Q: The target is a bacterial RsbT co-antagonist protein RsbRD N-terminal domain-containing protein: MAAKKSASAAIPPKERERFEECVAGIRSFLELWTQFYWAFRHAFLGEPVTSQSEYQFLQMKSEVARRHQFLFEQLGDLYINGGLLTDLLRMIVNLEKVSKTQKDNYHKIEKFWHMVFLNLQDTLISIQFRLDQEDKQ

The starting nanobody, numbered sequentially along its chain, is: EVQLVESGGGLVQPGGSLRLSCTASGMITDLNIMGWYRQAPGNQRELAATITFRGGTGYADSVKGRFTISRDKNTVYLQMNSLKPEDTAVYYCHLWLIDYRGRSKDYWGQGTQVTVSS

This is the structural model for those sequences.
Amino acid sequence: MAAKKSASAAIPPKERERFEECVAGIRSFLELWTQFYWAFRHAFLGEPVTSQSEYQFLQMKSEVARRHQFLFEQLGDLYINGGLLTDLLRMIVNLEKVSKTQKDNYHKIEKFWHMVFLNLQDTLISIQFRLDQEDKQ
Amino acid sequence: EVQLVESGGGLVQPGGSLRLSCTASGMITDLNIMGWYRQAPGNQRELAATITFRGGTGYADSVKGRFTISRDKNTVYLQMNSLKPEDTAVYYCHLWLIDYRGRSKDYWGQGTQVTVSS
């Protein structure tokens, strides 16, 4: 009871700016997350993997990890994707391995990708309503 | 191009009910959030209710327990019960959509008037 009352308290002014950055960050991250999906899906569907496409993909994967860590640091328990996103990144090593992935294992990757996507959406709307409540006060 | 078609507004007495609907047409991916914003005269547009593609929902405190958002694929509904004069506003359907290239855009309906008056 007391913990829930604390969680619904008004957001301090400094935290408001941080949460606004996180809202924009999650929207941008969902765009990157979708681009990440299409990159590894094209490899699974047979698009040739080149040194250049691997390099670009690994840069994208690194950026995904960085944005995940930022959200975890800023949102803590409000961010729902802790271990799940990390586990998915371990499953998606590089494009070459995705291109050779068995169909059933690839479908597991897609399910985890979609679960992360939906959890990011849930996080987004959760913090958006916290900011909207603050604005009305 | 993506289009949103809204319906269901009108005039109702306090305590009454209305159901809004909005259908998104065009190239709609599963990568979307739909919802309803509202704007009363003299106020800023505010988010009233939202729903993710898998059915996760959020509500403004002012409508919790009275409004229920639901969806069937690309059609979103807002069931508004126990309506109050302060719910009087233009209600706008909203779609946040990420396309197959990973770019997002916000789409808005034209708005539907809801008036709660004795």

A: Every structure and outcome here is a computer prediction, with nothing measured in a lab.

Q: What does glutamine in place of Tyr59, in the binder's CDR2, do?

A: The candidate ranks level with the starting design, which remains the reference. Either side chain only grazes the target's Phe129, so the ring seems to add little.

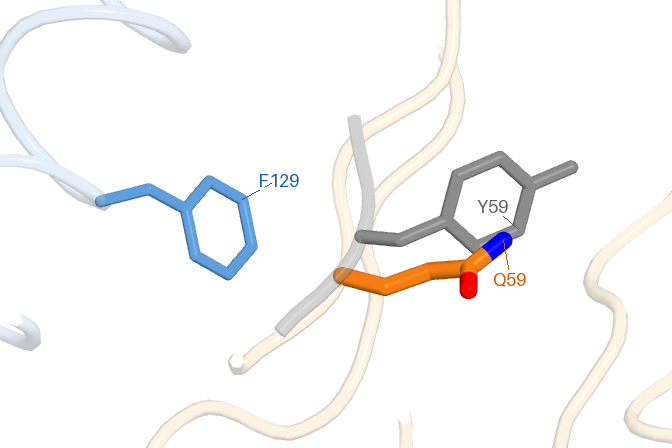
Glutamine in place of Tyr59 near Phe129, with the old side chain gray, the new one orange and target residues blue. These views use one predicted model apiece and draw its polar contacts as dashes; the discussion ignores those that don't recur across predictions.

Q: And lysine in place of Arg54, also in CDR2?

A: It scores about the same, and the reference stands. Arginine packs against the target's Leu118 and forms a salt bridge with Asp122. Lysine lacks that bridge but lies against His114 and Leu118, so another long, positive side chain appears to serve.

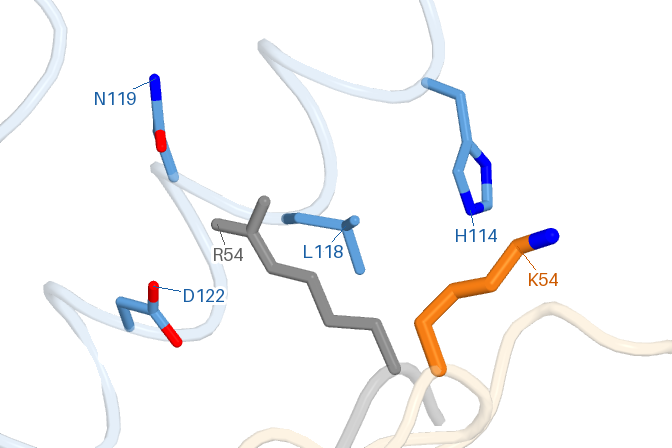
Lysine in place of Arg54, with target His114, Leu118, Asn119 and Asp122.

Q: What about threonine in place of Arg54?

A: That ranks lower. Short and uncharged, threonine loses the salt bridge and hardly reaches the target's Leu118. A new backbone hydrogen bond from binder Leu47 to target Asp132 apparently does not compensate.

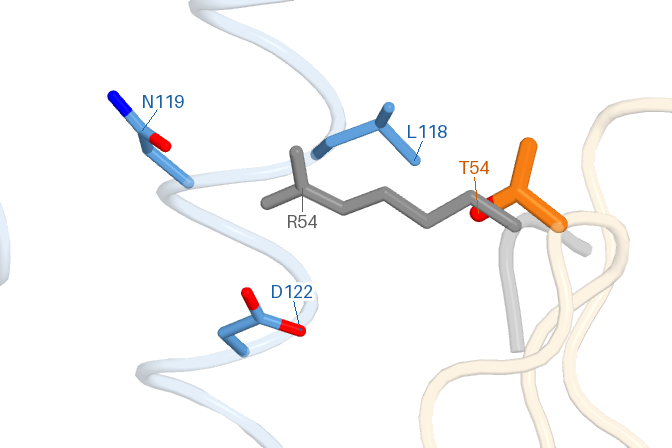
Threonine in place of Arg54, with target Leu118, Asn119 and Asp122.

Q: Serine in place of Arg54?

A: It scores far below the reference. No reliable binding arrangement emerges, so there are no contacts to compare, though serine also lacks arginine's reach and charge.

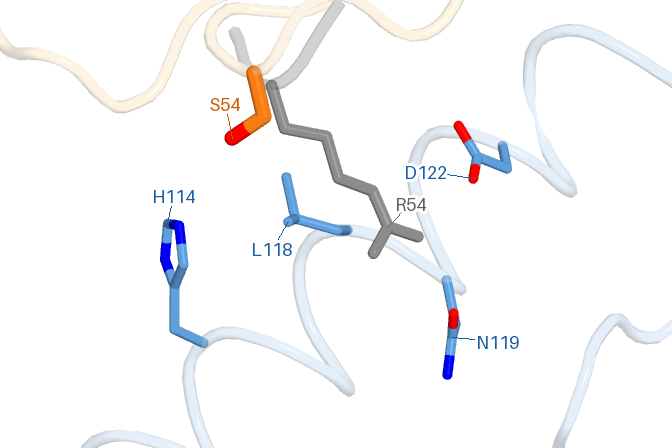
Serine in place of Arg54, with target His114, Leu118, Asn119 and Asp122.

Q: How does serine in place of Thr50, in CDR2, fare?

A: It ranks higher and becomes the reference. Both residues rest against the target's Ile125 and Phe129, so the contacts do not explain the gain. Dropping a methyl group may ease a tight fit.

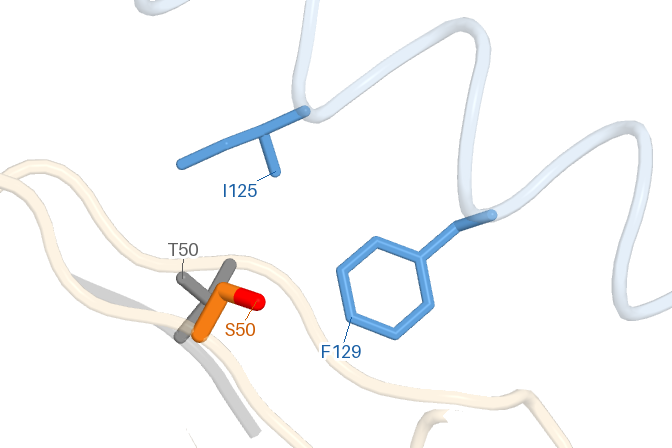
Serine in place of Thr50, with target Ile125 and Phe129.

Q: And arginine in place of Lys105, in CDR3?

A: The ranking is essentially unchanged, so the change is not kept. Neither side chain makes lasting contact with the target.

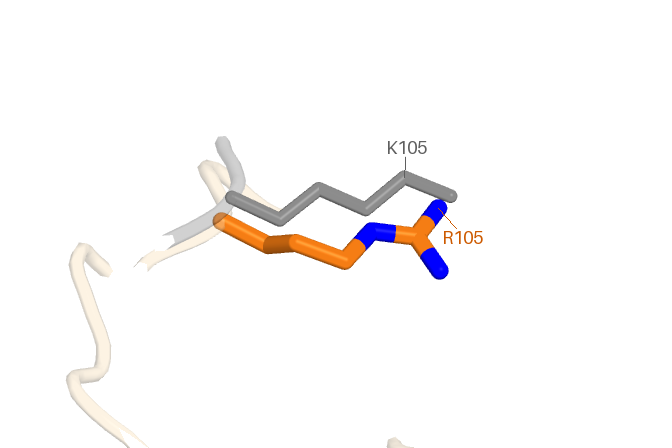
Arginine in place of Lys105, with no target residue close enough to draw.

Q: What if glycine in place of Tyr100, in CDR3, accompanies arginine in place of Lys105?

A: The pair scores above the reference, and both changes carry forward. Arg105 still has no steady partner and was neutral alone, which points to the glycine. Tyrosine packed against the target's Trp38 and hydrogen-bonded to it through the backbone, while glycine only brushes it.

Elsewhere, binder Leu31 gains packing on target Trp113 and takes over from binder Asn32 in bonding to Gln121, and binder Ile98 reaches target Glu31, though some other CDR3 contacts go. A more flexible loop may let the binder settle differently.

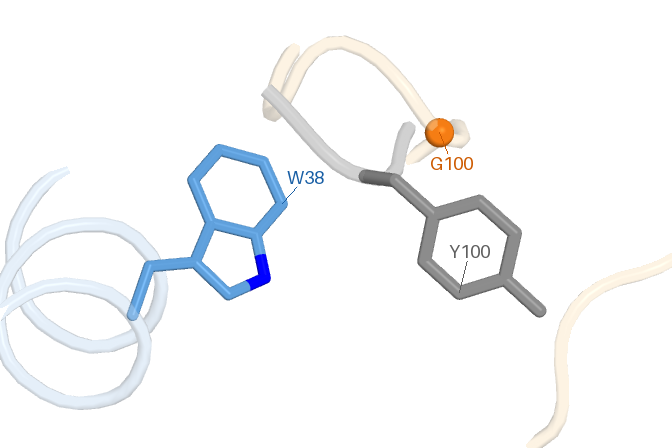
Glycine in place of Tyr100, with target Trp38.

Q: What does leucine in place of Ile98, in CDR3, do?

A: It ranks alongside the reference, which keeps isoleucine. Leucine still covers the target's Leu30, Glu31 and Phe117, giving up Thr34. This largely nonpolar patch seems to accept either shape.

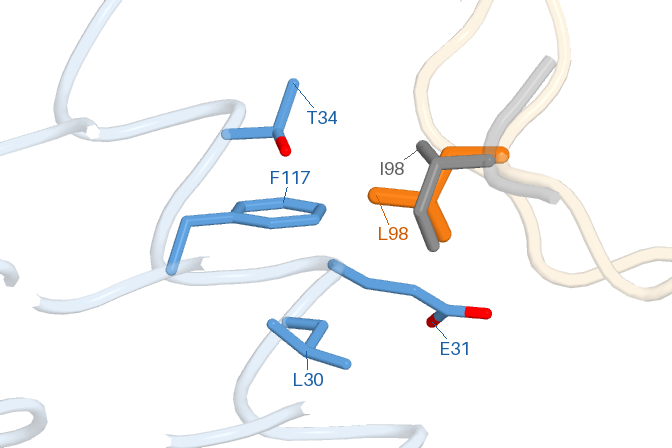
Leucine in place of Ile98, with target Leu30, Glu31, Thr34 and Phe117.

Q: Phenylalanine in place of Ser50?

A: This is expected to hurt badly. The ring meets the target's Ile125 and Phe129 as serine did, but binder Thr52 loses Gln121 and Ile125, and binder Arg54 loses a hydrogen bond to Asn119. The bulk probably props CDR2 away from the helix.

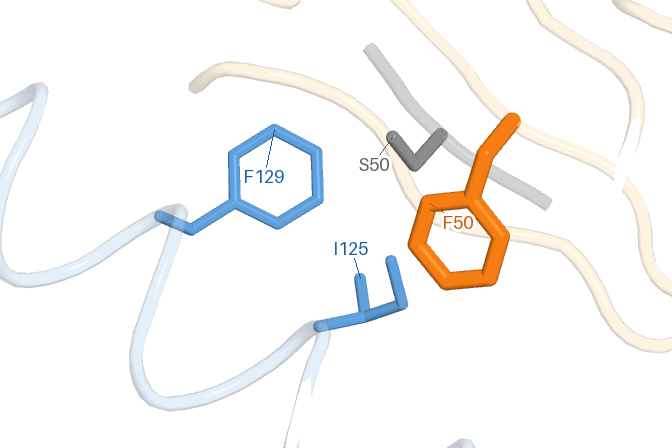
Phenylalanine in place of Ser50, with target Ile125 and Phe129.

Q: How about serine in place of Thr52 with glutamine in place of Tyr59, both in CDR2?

A: Together they score much like the reference, and neither is kept. Position 52 trades packing on the target's Gln121 and Ile125 for a hydrogen bond to Asp122, while neighboring Phe53 picks up target Leu118 and Gln121. Position 59 still skims Phe129. The gains and losses may cancel.

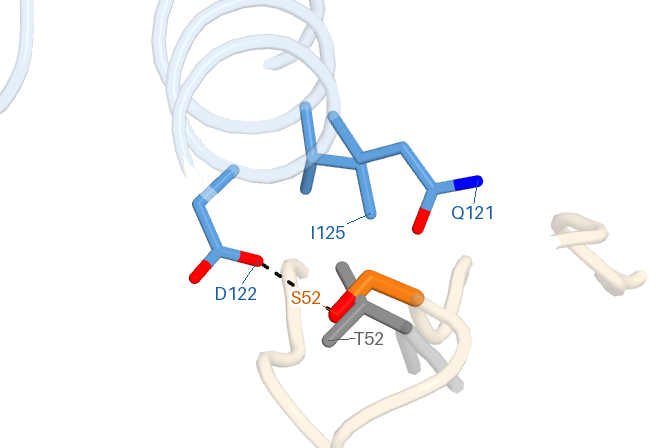
Serine in place of Thr52, with target Gln121, Asp122 and Ile125.

Q: And tyrosine in place of Gly58, in CDR2?

A: The candidate ranks far worse. Glycine scarcely met the target's Ile125 and Phe129, whereas tyrosine packs on both and hydrogen-bonds to Asp122. However, binder Ser50 and Thr52 lose packing on that helix, suggesting that the ring crowds out its neighbors.

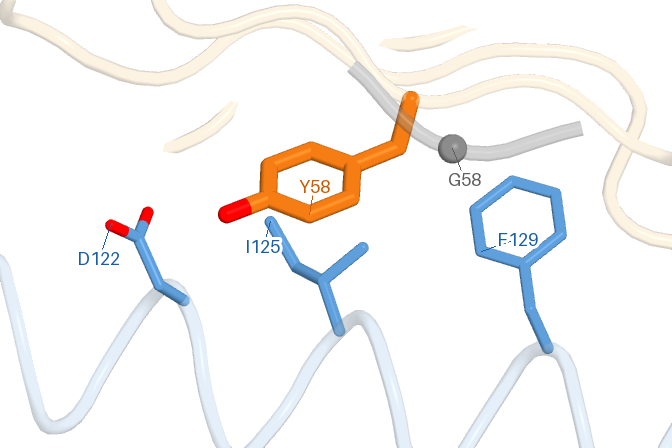
Tyrosine in place of Gly58, with target Asp122, Ile125 and Phe129.

Q: What about glutamine in place of Asn32, in CDR1?

A: It ranks much lower. Asparagine only grazed the target's Gln121; the glutamine residue bonds to it through the backbone, while binder Leu31 loses its own bond there. CDR1 may sit less well, but that swap hardly explains so large a drop.

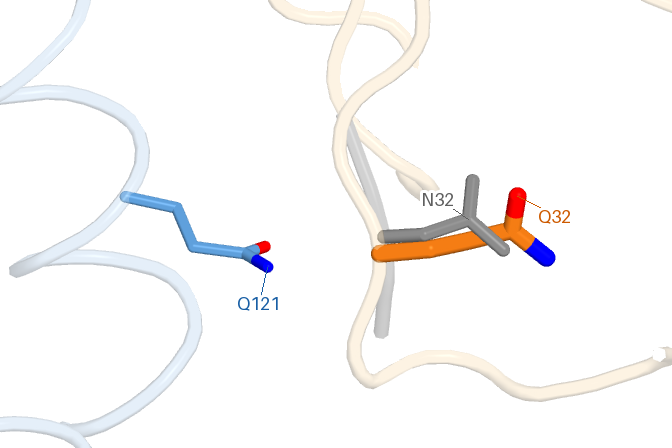
Glutamine in place of Asn32, with target Gln121.

Q: Serine in place of Gly56, in CDR2?

A: This is expected to help, and the candidate becomes the reference. Glycine made only glancing contact with the target's Asp122 and Ile125. Serine hydrogen-bonds to Asp122, and binder Arg54 gains a bond to the backbone of target Leu118. A small hydroxyl seems to suit the acidic site without crowding it.

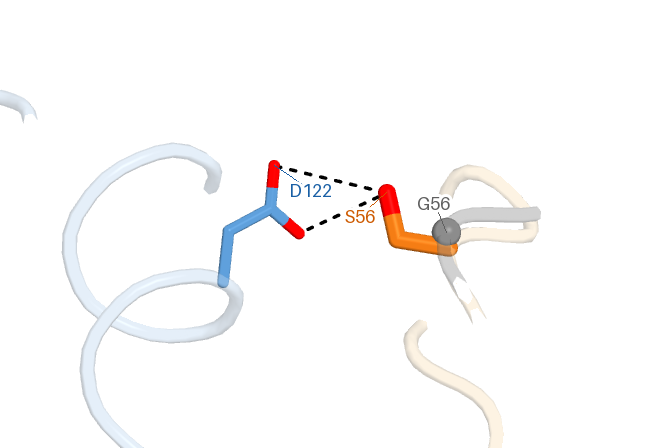
Serine in place of Gly56, with target Asp122.

Q: What happens with tyrosine in place of Leu31, in CDR1, plus aspartate in place of Thr52?

A: The pair scores far below the reference, and its position on the target is uncertain. Leucine had nestled against the target's Trp113, His114, Phe117 and Leu118, and threonine against Gln121 and Ile125. Tyrosine may be too large, or aspartate may be repelled by target Asp122; their effects cannot be separated.

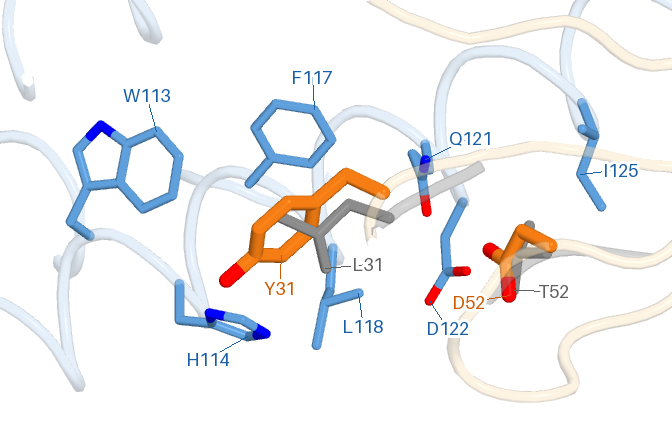
Tyrosine in place of Leu31 and aspartate in place of Thr52, laid onto the earlier pose, with target Trp113, His114, Phe117, Leu118, Gln121, Asp122 and Ile125.

Q: And alanine in place of Ser50 with aspartate in place of Ser104, in CDR3?

A: This candidate ranks worse, and the binder docks differently. Position 50 moves from the target's Phe129 to Phe112. Position 104 leaves target Glu31, where serine packed and made a backbone hydrogen bond, for Thr101 and a salt bridge with Lys108. Repulsion between aspartate and Glu31 is plausible, but neither change is tested alone.

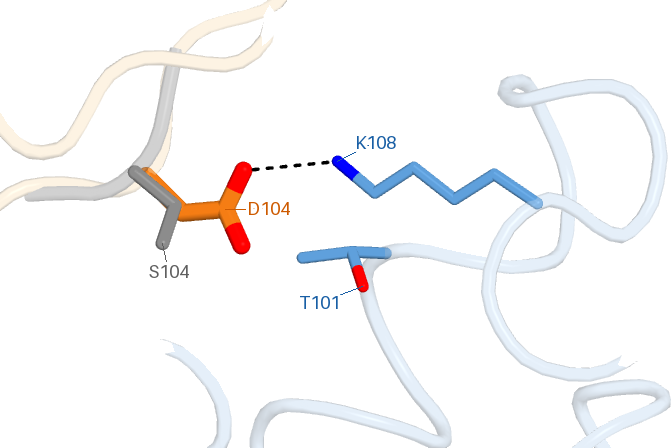
Aspartate in place of Ser104, with the old binder laid onto the new pose beside target Thr101 and Lys108.

Q: What does proline in place of Ile98 do?

A: It is expected to hurt. Isoleucine's packing on the target's Leu30, Glu31, Thr34 and Phe117 disappears, and proline finds no steady partner. Binder Gly100 and Gly102 gain backbone bonds to target Trp38 and Gln35, which seem a poor substitute for covering that patch.

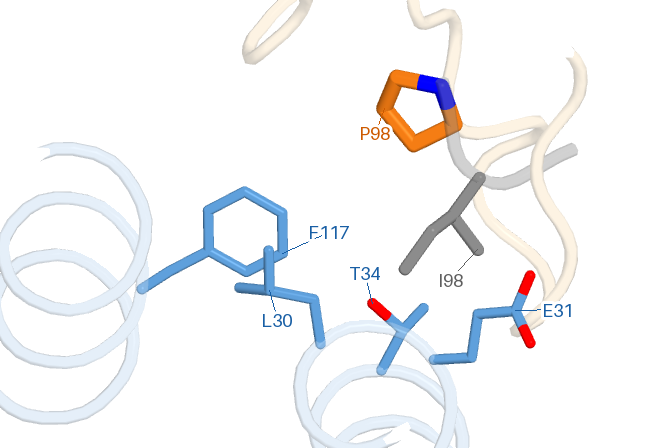
Proline in place of Ile98, with target Leu30, Glu31, Thr34 and Phe117.

Q: How does leucine in place of Asn32 fare?

A: It scores below the reference. Like asparagine, leucine only brushes the target's Gln121, but binder Leu31 loses Trp113 and its backbone bond to Gln121. Glutamine cost that bond too, so Asn32 may matter by positioning its neighbor.

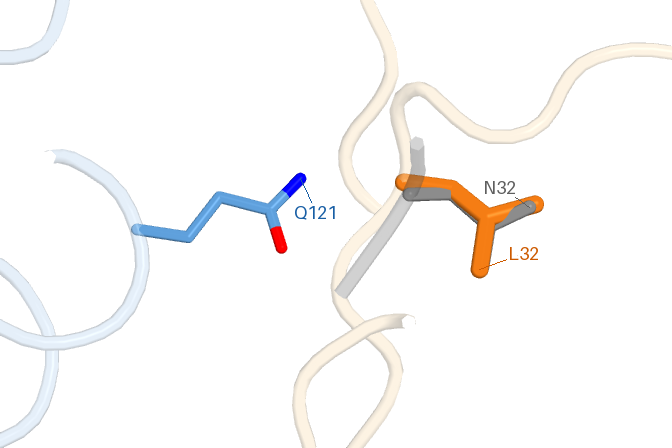
Leucine in place of Asn32, with target Gln121.

Q: And methionine in place of Arg54?

A: That ranks far lower. Arginine's salt bridge to the target's Asp122 and hydrogen bonds to Leu118 and Asn119 vanish, methionine only skims Leu118, and the binder shifts. Since lysine was tolerated, length seems to need a positive charge with it.

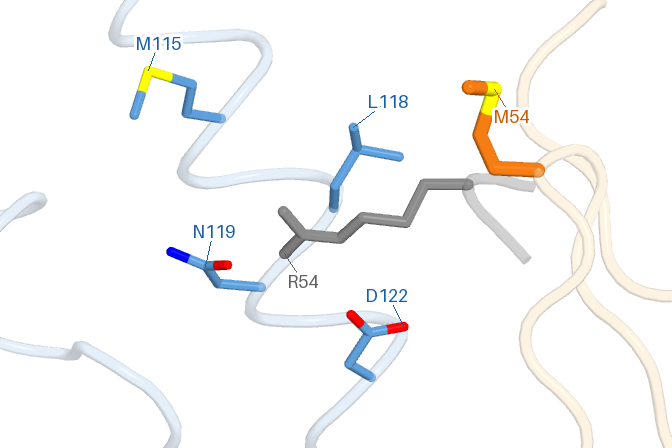
Methionine in place of Arg54, with target Met115, Leu118, Asn119 and Asp122.

Q: Which design comes out best overall?

A: The one with serine in place of Thr50 and Gly56, glycine in place of Tyr100 and arginine in place of Lys105. It ranks far above the start, with a confidently predicted interface: EVQLVESGGGLVQPGGSLRLSCTASGMITDLNIMGWYRQAPGNQRELAASITFRGSTGYADSVKGRFTISRDKNTVYLQMNSLKPEDTAVYYCHLWLIDGRGRSRDYWGQGTQVTVSS

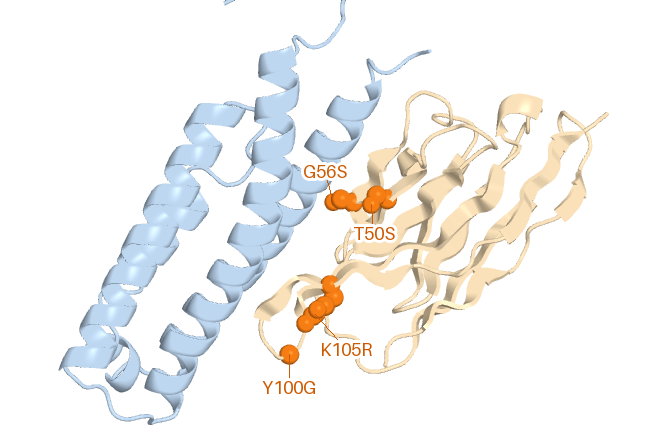
The final complex, with the target pale blue, the binder pale orange and the side chains that differ from the start as orange spheres.

Q: What does this target want from a binder?

A: The predictions favor nonpolar cover for its exposed helical patches: binder Leu31 against target Trp113, Phe117 and Leu118, and isoleucine or leucine at binder position 98 against target Leu30 and Phe117. Near target Asp122, they favor a long, positive side chain at binder position 54 and serine at 56.

Beside target Ile125 and Phe129, small residues do best, with serine at binder position 50 and glycine at 58. The predictions also prefer asparagine at binder position 32 and, apparently, glycine at 100. In the modelled complex, binder Ser104 bonds to target Glu31 and binder Asp106 pairs with target Arg27, while binder positions 59 and 105 look tolerant.

They disfavor aromatic bulk at binder positions 50 and 58, uncharged residues at 54, glutamine or leucine at 32 and proline at 98. Acidic residues facing target Glu31 or Asp122 are suspect, though they appear only in paired changes.